Client: Which surface of the target, a KTSC domain-containing protein from Bacteroidota, does this nanobody cover?

Target: MPSNVIKKFSYNTEQMILTIMFVSGKVYDYFQVPFSIFEGFRSSFSKGGFLNRNIKGKFTCKQRVVI

Starting binder: QVQLVESGGGLVQAGGSLRLSCAASGFTFRIVQEGWYRQAPGKQRELVAAINSGGITDYGDSVKGRFTISRGNAKNTVYLQMNSLSVEDTAVYYCARLALPRPTRRYGEYEWYWGQGTQVTVSS

Predicted complex (target, then binder):
């Protein structure tokens, strides 16, 4: 599978954090993501496209460090 | 034990048709979405056709009117009917399911399951 393919995702409603794990194993947290944005992401049939248009570059993002 | 197996790919002349099948086994989870995605060399994976648990479908813009997604009666098989194929449709086609294996209080962890892919090659 290409490394840009999403494997898992979850959303913390209290902290407003969207967490995305890719098939590569890389994990990213997106902070301050409104619930309405998460709902759009969850319902989209093209989640990679939604991510690129509506989430990347619009919300603070940190890659989790695997040690 | 969870498995998605694509079949029906191959070589076809432009203007022709193919029918892809995806057999699912070992799923005991709630399935939220399922469908077909494709990736051509040097390009990103893109939506071809998908259907959610409520029966709502969507198609990639370049395949609308030519491709049709459907389910088998037992919901363990998903099909993609591809008509009026062109060289632009050449790609590896992946079957996928989005599942919610552990529904929790509000929004559990969602997981994609992907098949290994089947090659579709359209010759002119």
């Amino acid at each position: 599978m290409p490394s840009n393919v999403i494997k898992k995702f979850s959303y913390n409603t209290e902290q407003m954090i969207l967490t995305i794990m890719f098939v590569s194993g890389k994990v990213y947290d997106y902070f301050q993501v409104p619930f309405s944005i998460f709902e759009g992401f969850r319902s989209s049939f093209s989640k990679g496209g939604f991510l690129n248009r509506n989430i990347k570059g619009k919300f603070t993002c940190k890659q989790r460090v695997v040690i | 034990q969870v498995q998605l197996v694509e079949s029906g790919g191959g070589l076809v002349q432009a203007g022709g048709s193919l029918r892809l099948s995806c057999a699912a086994s070992g799923f005991t989870f709630r399935i939220v979405q399922e469908g077909w995605y494709r990736q051509a060399p040097g390009k990103q994976r893109e939506l071809v056709a998908a259907i959610n648990s409520g029966g709502i479908t969507d198609y990639g813009d370049s395949v609308k009117g030519r491709f049709t997604i459907s389910r088998g009666n037992a919901k363990n098989t998903v099909y993609l009917q591809m008509n009026s194929l062109s060289v632009e449709d050449t790609a590896v086609y992946y079957c996928a399911r989005l599942a919610l294996p552990r529904p929790t209080r509000r929004y559990g962890e969602y997981e994609w399951y992907w098949g290994q892919g089947t090659q579709v090659t359209v010759s002119s």

Consultant: It covers the N-terminal stretch and the region around target Phe45. Binder Tyr110 and Trp112, in CDR3, pair backbones with target strand residues Phe9 and Lys7, while binder Gln33, Leu47, Ala50, Asn52 and Asp58 surround Phe45. Numbering is sequential along each chain. All structures and outcomes here are computed predictions, with no binding measurements behind them.

Client: Taking the start as our reference, would I31V/E34D/D58K bind more weakly or more strongly?

Consultant: More weakly, the prediction says. Binder positions 31 and 34, in CDR1, make no lasting contact, and Lys58 in CDR2 still touches target Phe45. Binder Glu109 gains a salt bridge to target Lys8, but binder Gln33 loses its hydrogen bonds to target Arg42, Ser43 and Lys47. That loss may matter, though no single edit can be blamed.

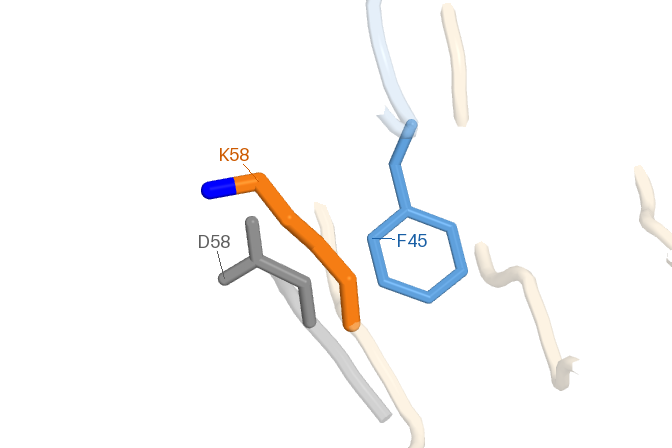
D58K beside target Phe45, with the old side chain gray, the new one orange and the target blue. The close-ups each come from a single predicted structure, whose polar contacts are dashed; only those that persist from model to model count as bonds in the text.

Client: How does P101V compare with the reference in affinity?

Consultant: It is predicted to outperform it, and becomes the reference. Neither residue at this CDR3 position steadily touches the target, yet binder Tyr107, Gly108 and Glu109 gain bonds to target Ser10, Tyr11 and Lys8, respectively. Removing proline's constraint may let the loop settle along the strand.

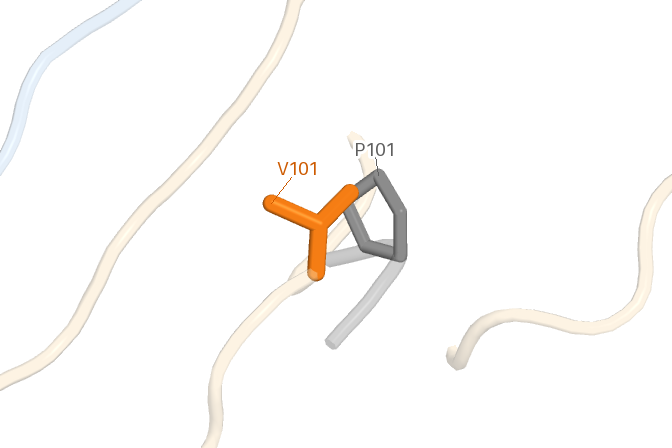
P101V, with no target residue near enough to draw.

Client: Which better describes Y110R, a stronger binder or a weaker one?

Consultant: A much weaker one, as modelled. Arginine keeps the backbone bond to target Phe9, but loses tyrosine's contact with target Phe38 and puts positive charge beside target Arg42. Binder Gln33 also loses hydrogen bonds. Lost packing and repulsion probably both contribute.

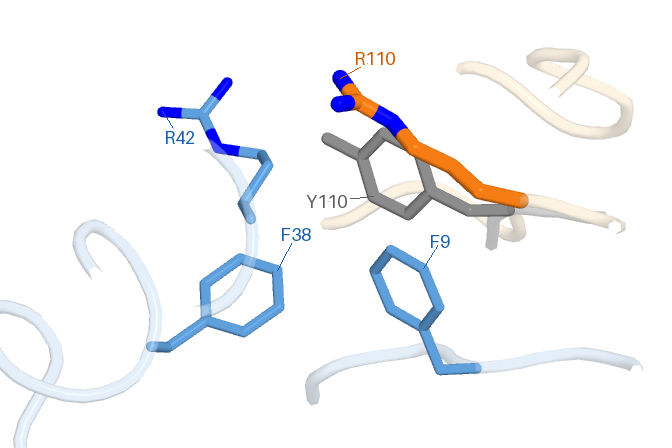
Y110R with target Phe9, Phe38 and Arg42.

Client: Should I expect A50M/I51T/E109M to leave binding intact, or change it?

Consultant: Expect a change for the worse. In CDR2, Met50 still meets target Phe45, and position 51 still only grazes it. Binder Met109 stays against target Ser10 but cannot form glutamate's salt bridge with Lys8. Either that loss or the bulk at 50 could contribute; this variant cannot separate the edits.

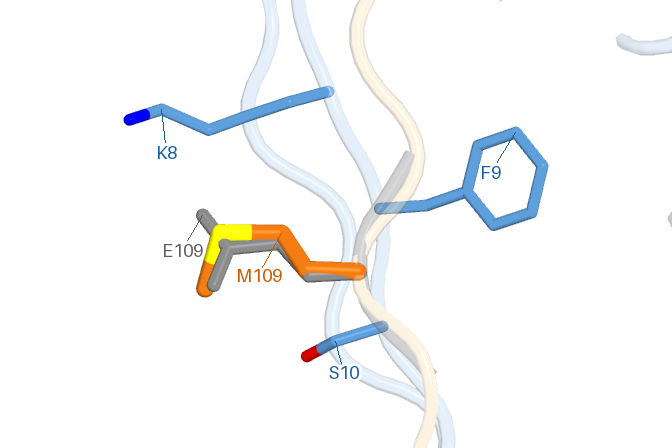
E109M with target Lys8, Phe9 and Ser10.

Client: Would D58P/L98V bind more weakly than the reference, or more strongly?

Consultant: Far more weakly, by prediction. Binder position 58 still touches target Phe45, and 98, in CDR3, still touches target Phe9, so the contacts do not explain it. Proline might strain the backbone, or the shorter valine might fit loosely.

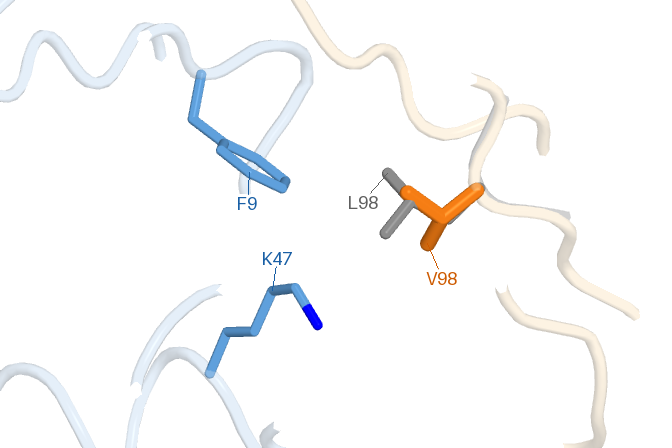
L98V with target Phe9 and Lys47.

Client: How does the affinity of R106K/Y107L compare?

Consultant: It closely matches the reference in the model, and is not kept. In CDR3, Lys106 preserves arginine's backbone bonds to target Thr13 and salt bridge with Glu14, suggesting either positive residue serves. Binder Leu107 retains target Asn12 but gives up Ser10 and Tyr11, at no evident net cost.

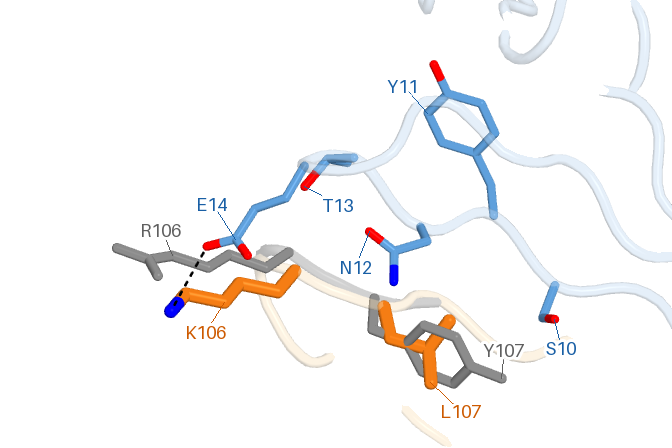
R106K/Y107L along target Ser10 to Glu14.

Client: Is A50N better described as a stronger binder or a weaker one?

Consultant: A far weaker one, computationally. Binder Asn50 keeps alanine's contact with target Phe45 and adds a hydrogen bond to its backbone, but binder Gln33 loses its hold on target Phe45 and Arg42. A larger, polar residue may crowd this pocket, outweighing the new bond.

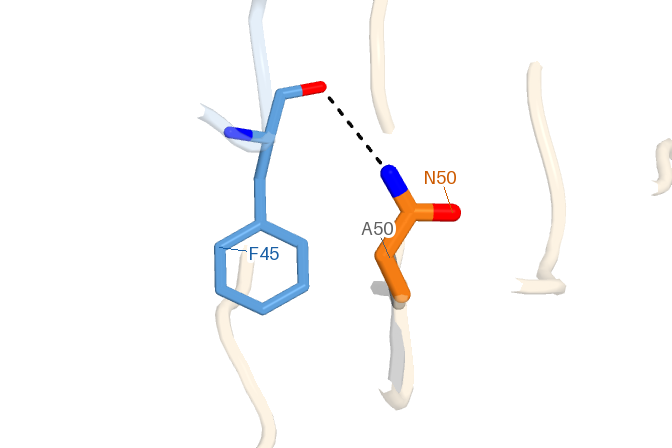
A50N beside target Phe45.

Client: Should R106I/Y107A/Y110V leave binding intact, or change it?

Consultant: Change it greatly for the worse, the prediction suggests. The original CDR3 residues engage target Phe9 through Glu14, plus Phe38 and Arg42. The variant cannot be placed reliably, so its contacts are unknown. Removing a charge and both rings together plausibly leaves the loop poorly anchored.

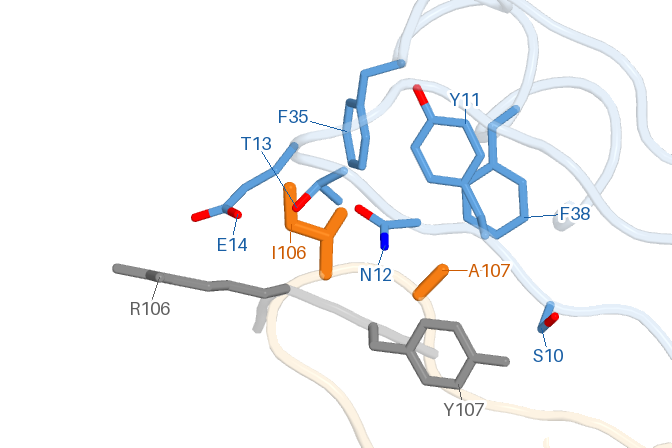
R106I/Y107A laid onto the reference's pose, with target Ser10 to Glu14, Phe35 and Phe38.

Client: Would Y110M weaken binding or strengthen it?

Consultant: Weaken it, according to the model. Binder Met110 keeps target Phe9 and Arg42 but misses Phe38, while binder Tyr107 and Gly108 lose their bonds to the strand. Since methionine is uncharged, the tyrosine ring itself seems to matter.

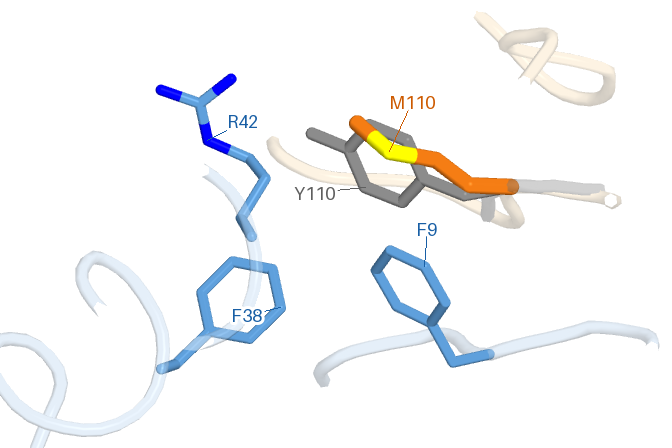
Y110M with target Phe9, Phe38 and Arg42.

Client: How does V32D/Q33E measure up in affinity?

Consultant: It is predicted to beat the reference, so both edits join P101V. In CDR1, Asp32 forms a salt bridge with target Arg42, where valine had no stable contact. Binder Glu33 stays against target Phe45 and trades glutamine's hydrogen bonds for a salt bridge with Lys47. Complementing this basic patch apparently outweighs contacts lost by binder Tyr37, Leu47 and Trp112.

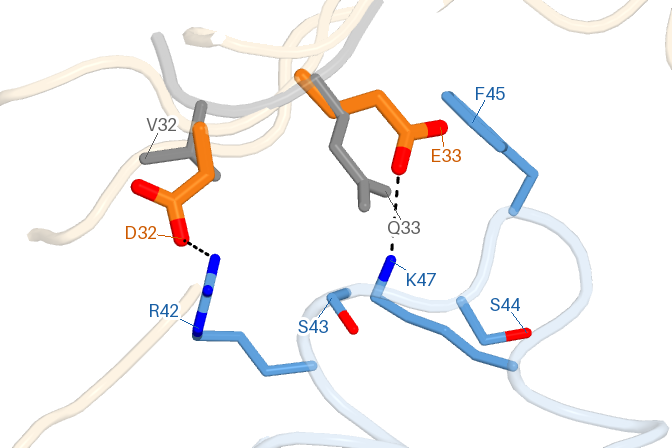
V32D/Q33E with target Arg42, Ser43, Ser44, Phe45 and Lys47.

Client: Does D58Y make a stronger binder than this new reference, or a weaker one?

Consultant: Neither; predicted binding is equivalent, and the reference stays. Tyrosine touches target Phe45 as aspartate does, and binder Leu47 regains contact there. The ring seems tolerated without adding much.

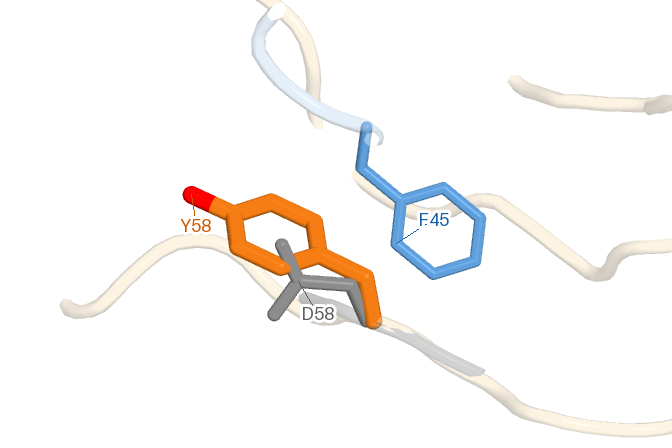
D58Y beside target Phe45.

Client: Should I expect E109D to preserve binding or alter it?

Consultant: Expect it to worsen. Aspartate keeps the charge but is shorter: it loses the salt bridge with target Lys8 and only brushes Phe9 and Ser10. Binder Tyr107 also loses its hydrogen bond to that serine. Charge alone appears insufficient here.

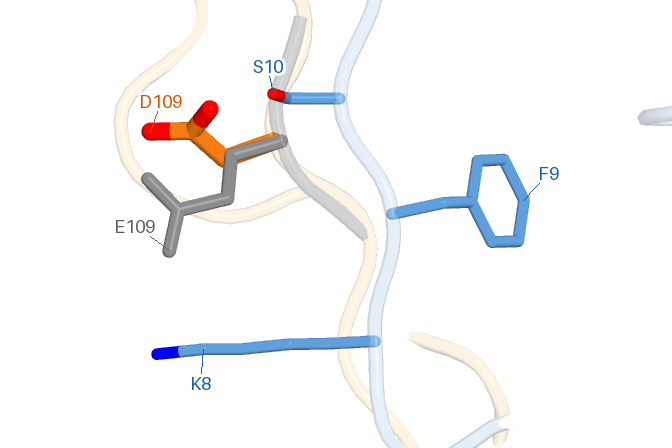
E109D with target Lys8, Phe9 and Ser10.

Client: Would N52I bind less tightly or more?

Consultant: Much less, in the prediction. Isoleucine at this CDR2 position touches target Phe45 as asparagine does, but binder Glu33 loses contact with that residue. As with A50N, the edit may disturb a neighbor's fit, here through a branched side chain.

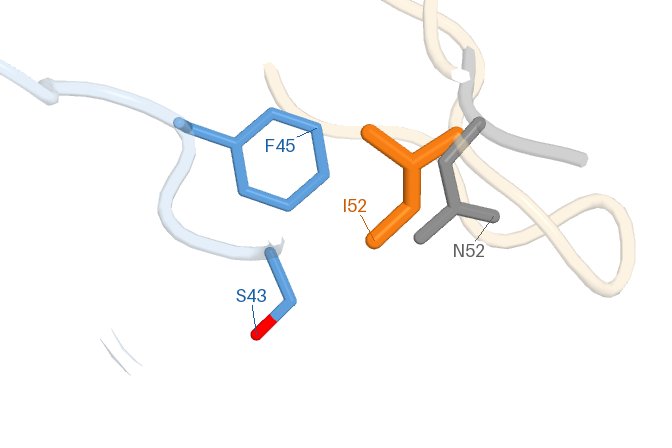
N52I with target Ser43 and Phe45.

Client: Where does D58Y/P103A/G108E stand in affinity?

Consultant: Ahead of the reference, as computed, and all three edits are carried forward. Binder Tyr58 still meets target Phe45, position 103 in CDR3 remains without steady contact, and Glu108 keeps glycine's backbone bond to target Tyr11. Binder Leu47 and Trp114 pick up target Phe45 and Val5, respectively. Since D58Y alone is neutral, the CDR3 edits or the combination may help, perhaps through loop shape.

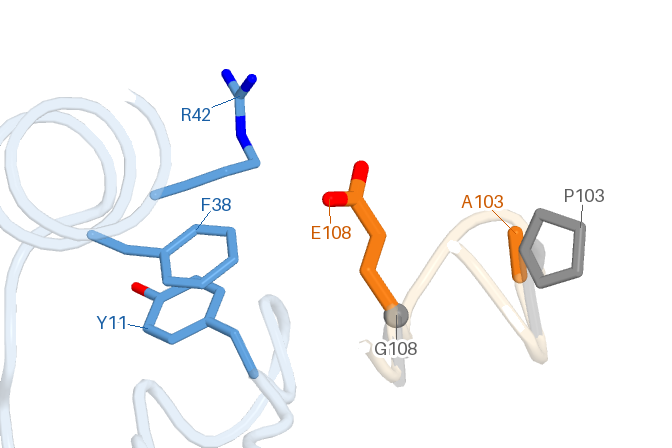
P103A/G108E with target Tyr11, Phe38 and Arg42.

Client: Which describes Y107F, stronger or weaker?

Consultant: Neither; it is modelled as equivalent and is not adopted. Phenylalanine loses the hydrogen bond to target Ser10 but still lies against Ser10 and Asn12, and adds Tyr11. The hydroxyl looks dispensable.

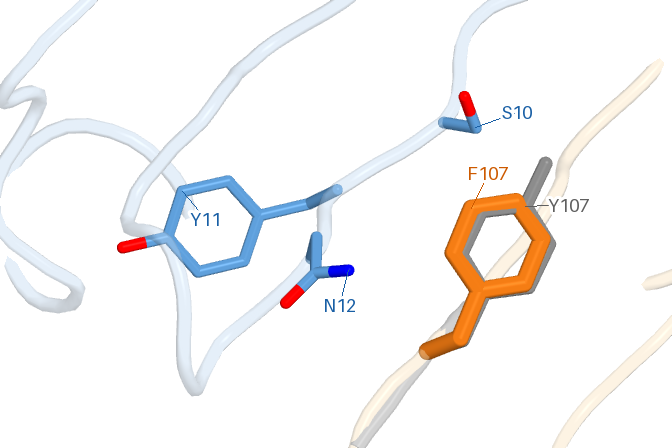
Y107F with target Ser10, Tyr11 and Asn12.

Client: Will E109L leave binding intact, or change it?

Consultant: It is expected to leave it intact, and the reference stands. Leucine gives up target Lys8 but still rests on Ser10. Given the aspartate result, reaching that serine may matter more than the salt bridge. Methionine reaches it too, so that variant's setback may come from its accompanying edits.

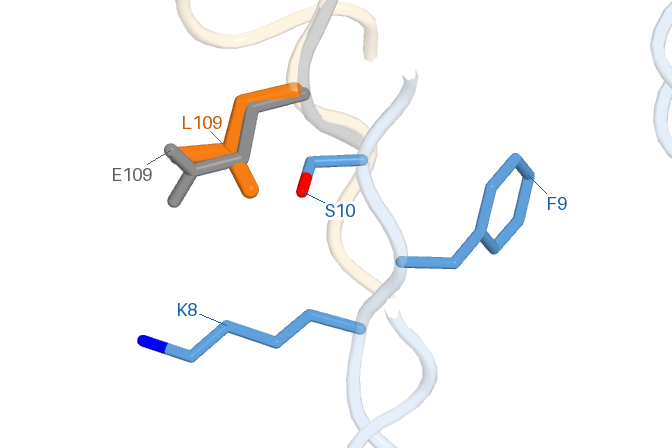
E109L with target Lys8, Phe9 and Ser10.

Client: Would D32A/W112F bind more weakly or more strongly?

Consultant: Probably neither; the predictions are roughly equal, so it is not kept. Binder Asp32 only skims target Arg42 in this reference, so alanine may sacrifice little. Binder Phe112 keeps tryptophan's contact with target Ile6 and backbone bond to Lys7, while its packing shifts from Lys7 to Lys47. A smaller ring seems adequate in this pairing.

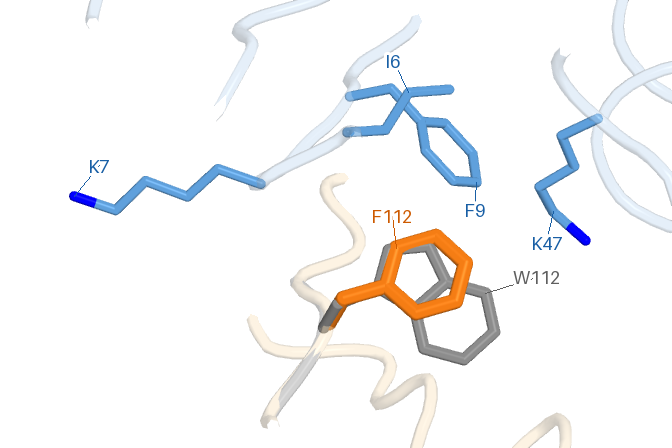
W112F with target Ile6, Lys7, Phe9 and Lys47.

Client: Which design is best overall?

Consultant: The one carrying V32D/Q33E/D58Y/P101V/P103A/G108E. It is predicted to bind far better than the start, with a confidently modelled interface.

Final binder: QVQLVESGGGLVQAGGSLRLSCAASGFTFRIDEEGWYRQAPGKQRELVAAINSGGITYYGDSVKGRFTISRGNAKNTVYLQMNSLSVEDTAVYYCARLALVRATRRYEEYEWYWGQGTQVTVSS

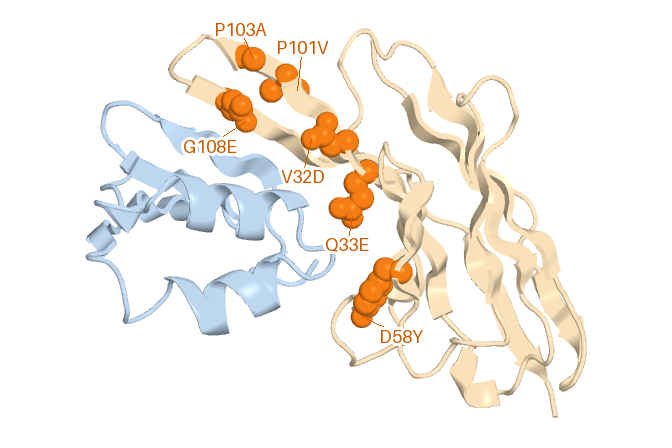
The final complex, with the target pale blue, the binder pale orange and side chains changed from the start as orange spheres.

Client: What does this target want from a binder?

Consultant: The predictions favor a CDR3 that runs along the target strand, with binder positions 106, 108, 110 and 112 pairing backbones with target Thr13, Tyr11, Phe9 and Lys7. Tyrosine is preferred at 110, where it reaches target Phe38. Position 109 accepts glutamate or leucine, and 107 either tyrosine or phenylalanine. Combined edits suggest that 106 accepts either arginine or lysine opposite target Glu14, and 112 a smaller aromatic. Residues outside the interface count too, as valine replacing binder Pro101 shows.

Around target Phe45, they favor keeping the binder's small Ala50 and polar Asn52, while 58 takes aspartate or tyrosine. They also favor an acidic CDR1 facing the basic patch, with binder Glu33 paired to target Lys47.

They argue against arginine or methionine at 110, the short aspartate at 109, bulkier replacements at 50 or 52, the D58P/L98V pair, and stripping several large CDR3 side chains at once.